A tryptophan, with a second one a helical turn away, marked the binding site on the target, a phage tail protein from Enterobacterales. The starting design was a 63-residue minibinder with three helices. All structures and outcomes here came from a structural model, so they are plausible predictions that no experiment has checked.

Target sequence: MAKKDLRSLAIAPRAGFRHKTVVVPEWDGATVILREASSGAWLRWREVAVKGEANPDETVKASIEDQITNNILADVTLFVDVLLDESGLQAFSNEDIPLVAESYGPVHARLLKEALDLSKQDIETAEKK

Starting design: SVTRDDRVALAKRALAVSKRMKDDSKELMATRLAVFLLAVPDDAFTERDYRYAKRIIEEYEAQ

Co-folded model of the target and the binder:
């Protein structure tokens, strides 16, 4: 068993984030940990999704294929950030985004949704301030 | 410019619409926008980010 110390705990990928353990039947029963997406991941998502959208002042429209590819890449930027292996380490790095995008499907989308749901409480309570 | 209060209000609208959407992809998009609106630091969040989110959320609210 790996020893844990305060320094390692404080900088672990799930430190400071809500997280949960999930068993994925479609992946031969693999156990993963899902965490909230980091601010950095949201900034990467924004660069693909928001800034990849055609400027409203421009007349250029993205093809359906380009929009689908862009949406997948955007979701993968979040997915690689939230998916941890059972040891709590990120299973993929940002360099893996093109590889993961090639296989991205309904199971990945389900896991991403579960990770995003971890943040819903913060939204519900924000109005009390 | 867009205030934190504007972002919170829109995030709550996004969350509300996500709870009633039957389409999984629209539910996911609304959930992403709800979290996105509050997750980006104040000094990095732009009016373009807000307009993008608002356009999509308003479309879903009309359904």
């Amino acid at each position: 068993m790996a020893k844990k110390d305060l320094r390692s705990l404080a900088i672990a990928p799930r430190a400071g984030f809500r997280h949960k353990t999930v068993v994925v039947p479609e992946w031969d029963g693999a156990t993963v940990i899902l965490r909230e997406a980091s601010s950095g991941a949201w900034l990467r998502w924004r660069e693909v999704a928001v800034k990849g959208e055609a400027n409203p002042d421009e007349t250029v429209k993205a093809s359906i294929e380009d929009q689908i590819t862009n949406n997948i890449l955007a979701d993968v930027t979040l997915f690689v950030d939230v998916l941890l292996d059972e040891s709590g380490l990120q299973a993929f790095s940002n360099e893996d985004i093109p590889l993961v995008a090639e296989s991205y499907g309904p199971v990945h989308a389900r896991l991403l949704k579960e990770a995003l749901d971890l943040s819903k409480q913060d939204i519900e309570t924000a109005e009390k301030k | 410019s867009v205030t934190r209060d504007d972002r919170v209000a829109l995030a709550k609208r996004a969350l509300a619409v996500s709870k009633r959407m039957k389409d999984d992809s629209k539910e996911l998009m609304a959930t992403r926008l709800a979290v996105f609106l509050l997750a980006v630091p104040d000094d990095a969040f732009t009016e373009r980010d807000y307009r993008y989110a608002k356009r999509i959320i308003e479309e879903y609210e009309a359904q």

At the start, the binder's second helix laid R32, V35 and F36 against the target's W42, with R32 and F36 also reaching W45. Its first helix followed the target from K120 to E127, and its third met R46, A49, V50 and E53.

Trial 1 changed T to I at position 31. Relative to the starting design, the predicted interaction was essentially neither stronger nor weaker. The threonine had only grazed the target's K113, L116, D117 and K120. Isoleucine packed against K113 and K120, whose long carbon stems can accommodate a nonpolar neighbour, but the binder's K19 lost its salt bridge to the target's E124. The mutation was not kept.

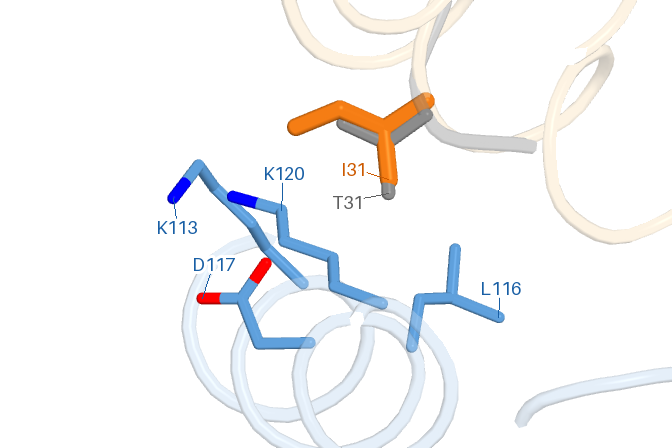
T to I at position 31, with the old side chain in gray, the new one in orange, and the target's K113, L116, D117 and K120 in blue. The close-ups each come from a single predicted structure, whose polar contacts are dashed; some don't hold up in repeat predictions, and the text doesn't count them.

In trial 2, with Y in place of T at position 31, predicted binding deteriorated sharply. Tyrosine reached the target's L116, D117 and I123, but the binder's L15 lost its packing on K120, E27 its packing on K113, and K19 its salt bridge. The ring may have been too bulky to fit without displacing its neighbours.

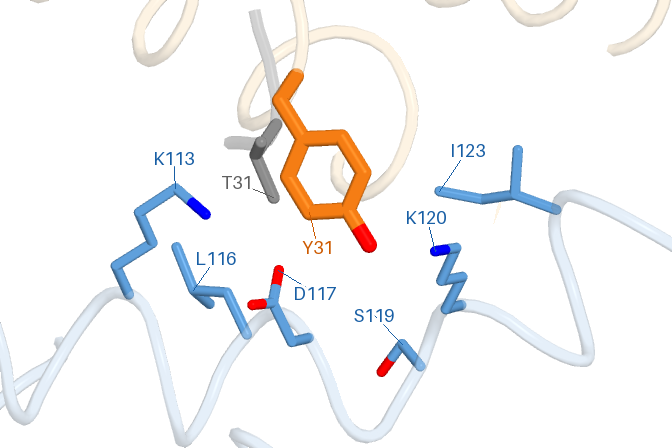
T to Y at position 31, beside the target's L116, D117, K120 and I123.

Trial 3, L to V at position 33, was likely neutral for binding and was set aside. Leucine had only brushed the target's W45, and the shorter valine made no lasting contact, so there was probably little to lose.

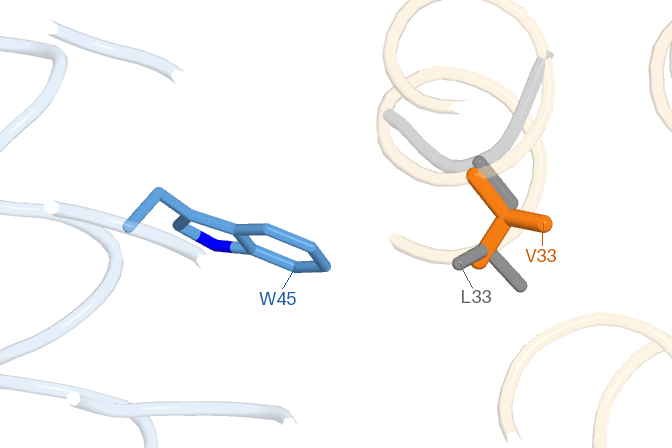
L to V at position 33, with the target's W45.

Trial 4 gave the binder L to M at position 28, F to L at 36 and Y to H at 52, and it was predicted to bind much worse. Methionine added the target's L112 and L116 to the existing contact with K113. Leucine held the target's tryptophans but fell short of R46 and V50, and histidine lost A49. Shrinking both aromatic side chains may have thinned the packing around V50, though no single mutation could be blamed.

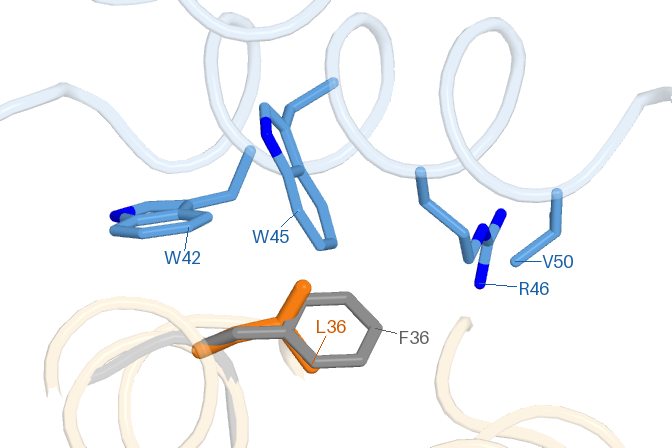
F to L at position 36, with the target's W42, W45, R46 and V50.

Trial 5 combined E to H at position 27, F to M at 36 and Y to E at 52, which greatly weakened modelled binding. The model could not place this binder reliably, leaving no new contacts to interpret. The mutations removed the acid that had paired with the target's K113 and both rings that had covered V50.

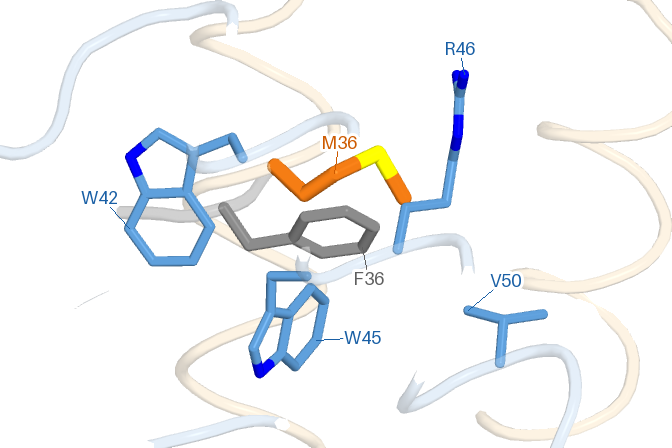
F to M at position 36, shown with the target's W42, W45, R46 and V50.

Given F to Y at position 36, A to L at 44 and D to E at 49, the trial 6 variant was expected to fall far short of the best design so far. Tyrosine lost the target's V50, perhaps because its hydroxyl suited that nonpolar spot poorly. Leucine added packing on the target's L43, and glutamate preserved the salt bridge to R46. The binder's R48 lost its hydrogen bond to the backbone of E53. These modest shifts did not fully explain so large a drop.

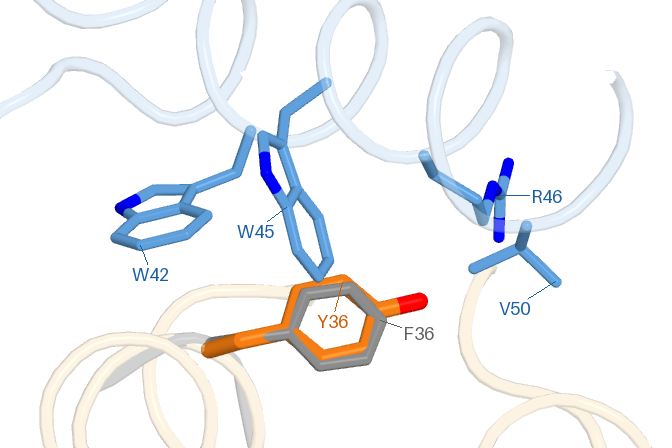
F to Y at position 36, near the target's W42, W45, R46 and V50.

Trial 7 changed Y to P at position 52, which made the predicted interaction stronger. Tyrosine had rested on the target's A49, V50 and E53, whereas proline met a different stretch, D66, Q67 and I68. The binder's R48 and R55 let go of E53, while its D5 gained packing on the target's K128 and K129 and a hydrogen bond to the K129 backbone. Proline usually disrupts a helix, and the gain may have reflected a wider rearrangement rather than a good local fit. This became the best design so far.

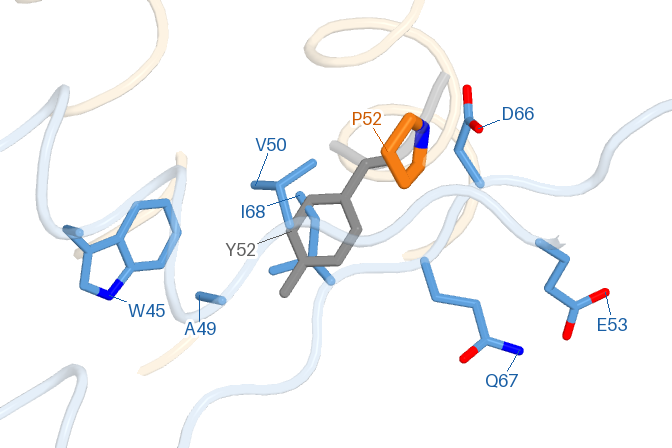
Y to P at position 52, with the target's A49, V50, E53, D66, Q67 and I68.

For the trial 8 variant, with T to I at position 31, R to I at 32 and P back to Y at 52, predicted binding improved. Arginine had lain against the target's W42, W45 and N70 and formed a salt bridge with D75. Isoleucine gave up that bridge but packed among W42, W45, L78 and L116, a hydrophobic pocket that plausibly preferred an uncharged occupant. The binder's I31 extended that position's packing from the target's K113 to L116 and K120. Its Y52 returned to A49, V50 and E53, and R55 regained its salt bridge. All three mutations were carried forward as the best design so far.

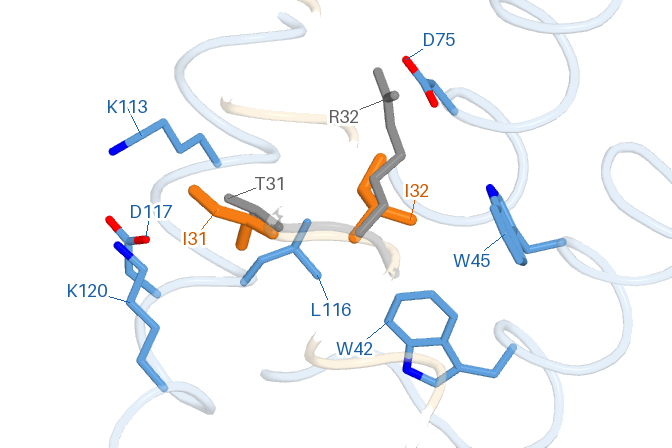
R to I at position 32 and T to I at 31, with the target's W42, W45, D75, K113, L116 and K120.

Trial 9, I to F at position 32, A to I at 39 and A to S at 44, was likely very detrimental to binding. Phenylalanine kept the pocket contacts and added the target's L112 and D75, while positions 39 and 44 kept their partners. However, the binder's D5 left K128 and K129, and its L15 left K120. The larger side chains at 32 and 39 may have crowded the interface, despite the extra contacts.

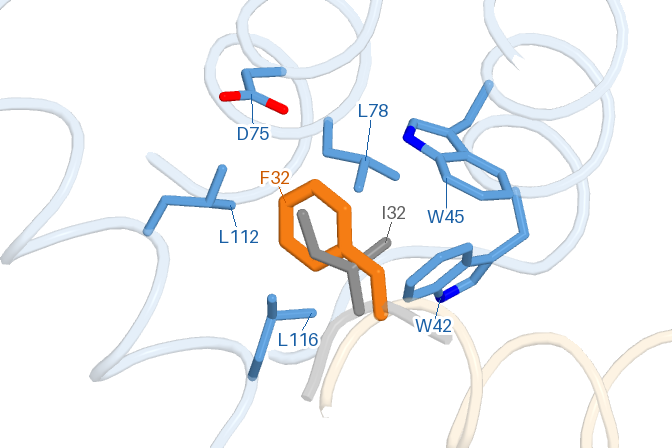
I to F at position 32, among the target's W42, W45, D75, L78, L112 and L116.

With L to R at position 28, A to P at 34 and R to K at 48, the trial 10 binder was predicted to bind far less well. Arginine traded packing on the target's K113 for N71 and a salt bridge with D75. Proline packed on the target's I123 but probably strained the binder's second helix. Lysine still touched the target's V50 but lacked the old hydrogen bonds to the backbone of V50 and E53.

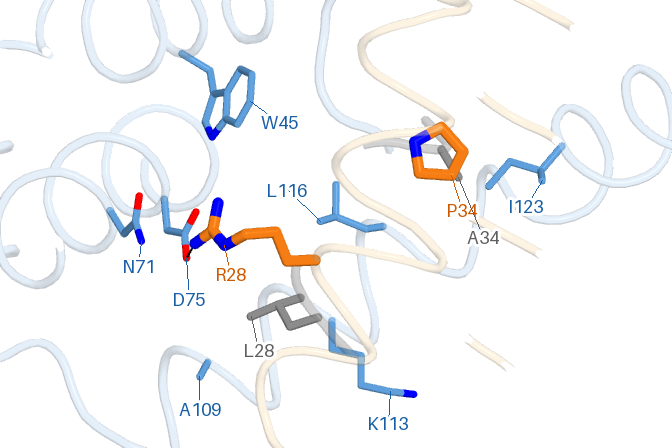
L to R at position 28 and A to P at 34, with the target's N71, D75, K113 and I123.

In trial 11, L to V at position 33, A to R at 34 and V to Y at 35 together weakened predicted binding severely. Valine lost the target's W45, and arginine formed a salt bridge with E127. Tyrosine kept W42, exchanged S119 for L116 and I123, and hydrogen-bonded to the L116 backbone. The binder's D5 and V8 lost their holds near the end of the target chain. Forcing a large ring into a valine's space may have shifted the binder.

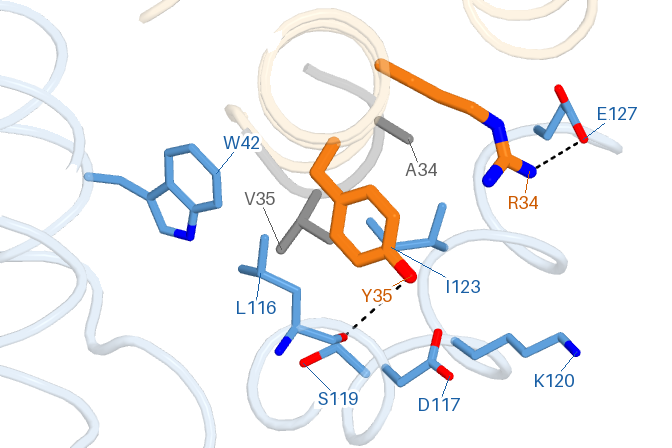
V to Y at position 35 and A to R at 34, with the target's W42, L116, S119, I123 and E127.

Given D to E at position 5, the trial 12 variant was expected to roughly equal the best design so far, and it was not adopted. Glutamate kept neither the packing on the target's K128 nor the hydrogen bond to the K129 backbone. Those contacts therefore seemed dispensable, and their loss in earlier trials was probably more symptom than cause.

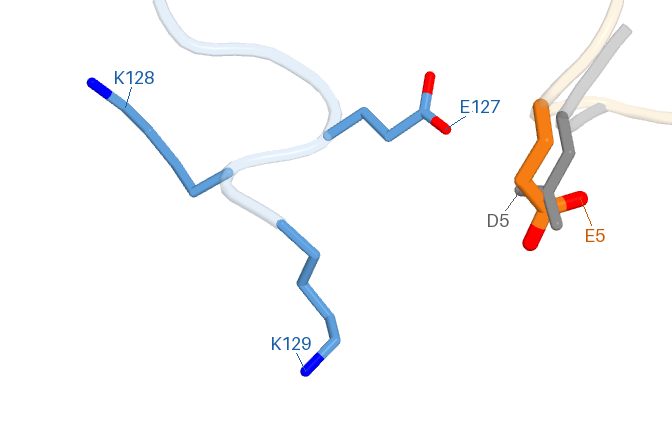
D to E at position 5, with the target's E127, K128 and K129.

Trial 13, M to K at position 29, made the modelled interaction no stronger or weaker to speak of. Methionine had skimmed the target's W45 and lysine only skimmed N71, suggesting a peripheral position with room for a charge. Methionine was retained.

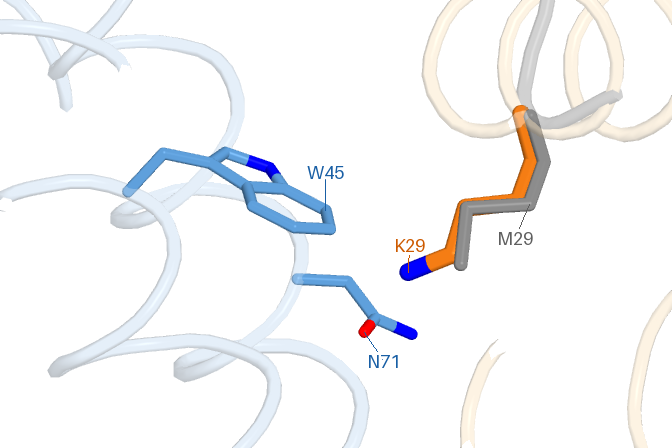
M to K at position 29, with the target's W45 and N71.

For trial 14, F to W at position 36, binding probably stayed about the same. Tryptophan covered the target's W42, W45, R46 and V50, as phenylalanine had, although the binder's R48 lost its hold on V50. Unlike leucine and tyrosine, it preserved that whole patch, but its extra size brought no evident benefit and it was not kept.

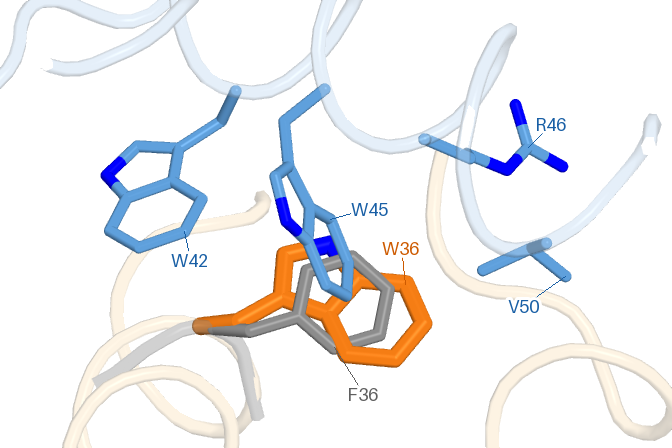
F to W at position 36, against the target's W42, W45, R46 and V50.

Trial 15, K to Y at position 19, I to L at 31 and P to R at 41, was likely neutral for binding. Lysine had hardly reached the target's E124, whereas tyrosine hydrogen-bonded to it and packed on K120. Leucine matched isoleucine's contacts with K113, L116 and K120, and position 41 made no stable contact either way. The best design so far stood.

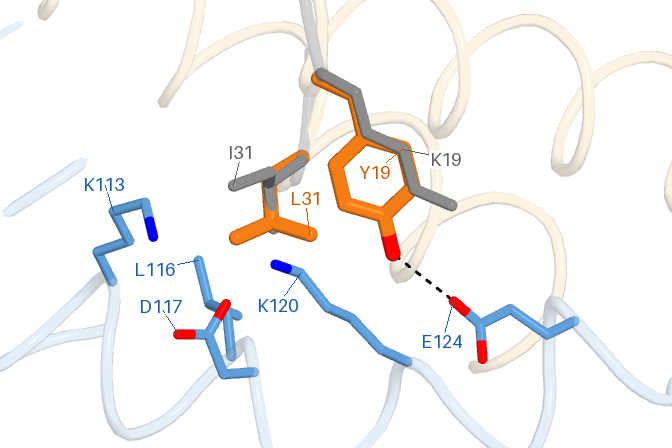
I to L at position 31 and K to Y at 19, with the target's K113, L116, K120 and E124.

Trial 16 introduced L to K at position 15, L to F at 28 and I to K at 31, and the binder was expected to bind much more poorly. At 15, lysine kept the target's I123 but lost K120 and E124. Phenylalanine added L112 and L116. At 31, lysine replaced nonpolar packing with a salt bridge to the target's D117 but sat close to K113, where repulsion may have offset the gain.

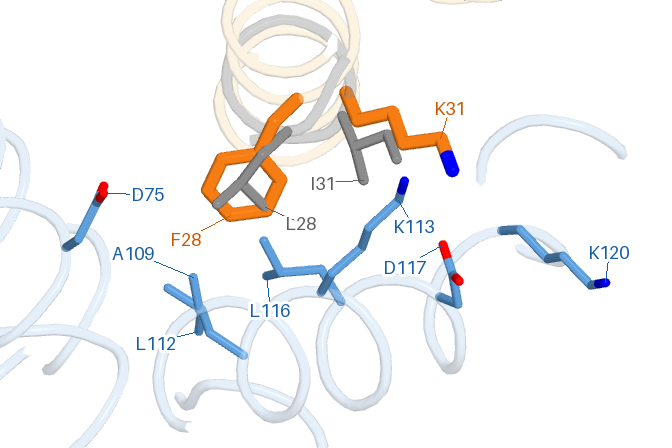
L to F at position 28 and I to K at 31, with the target's L112, K113, L116, D117 and K120.

In trial 17, K to L at position 12, I to K at 31 and I to F at 32 greatly weakened predicted binding. Leucine touched the target's E127 but gave up I123 and a hydrogen bond to the A126 backbone. Lysine again paired with D117 while approaching K113, and phenylalanine again reached D75 and L112. These two mutations appeared only in poorly rated variants, though neither was tested alone.

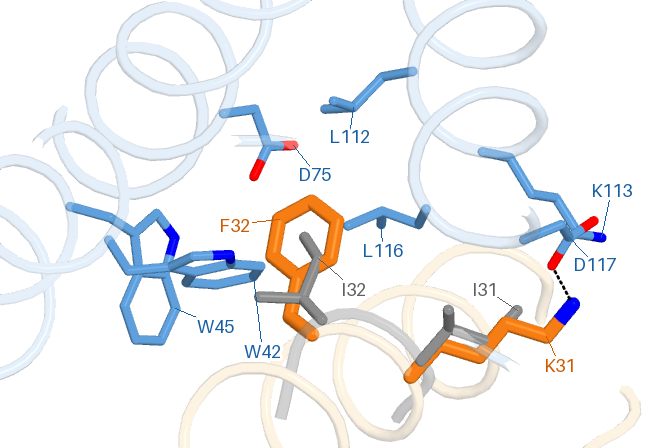
I to F at position 32 and I to K at 31, with the target's W42, W45, D75, L112, K113 and D117.

The best design overall was that of trial 8, predicted to bind far better than the start and with a confidently modelled interface. Its net mutations were T to I at position 31 and R to I at 32. The first had changed little alone in trial 1, which pointed to the second as the decisive addition, at least with I31 beside it.

Final design: SVTRDDRVALAKRALAVSKRMKDDSKELMAIILAVFLLAVPDDAFTERDYRYAKRIIEEYEAQ

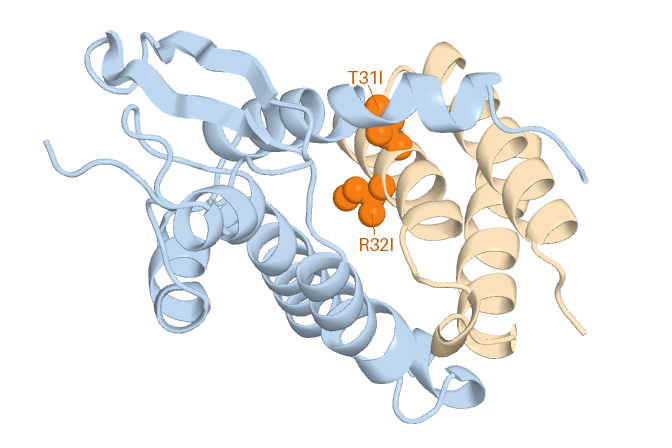
The final complex, with the target in pale blue, the binder in pale orange and the side chains that differ from the start as orange spheres.

Taken together, the predictions favored a nonpolar face on the binder's second helix. Position 32 did best with a branched aliphatic side chain in the target's pocket of W42, W45, L78 and L116, even at the cost of the D75 salt bridge. Position 36 suited F or W spanning the tryptophans, R46 and V50, while 31 accepted I or L along K113, L116 and K120. Small residues at 35 and 39 lay against W42. Around this core, the favored design kept L15 on the target's I123, Y52 on V50, and salt bridges from E27, D49 and R55 to the target's K113, R46 and E53.

The predictions argued against tyrosine at 31. Less certainly, since these came only in combinations, they disfavored lysine at 31, bulky rings at 32 or 35, proline at 34, and L, M or Y at 36. Added contacts and new salt bridges did not by themselves signal better predicted binding.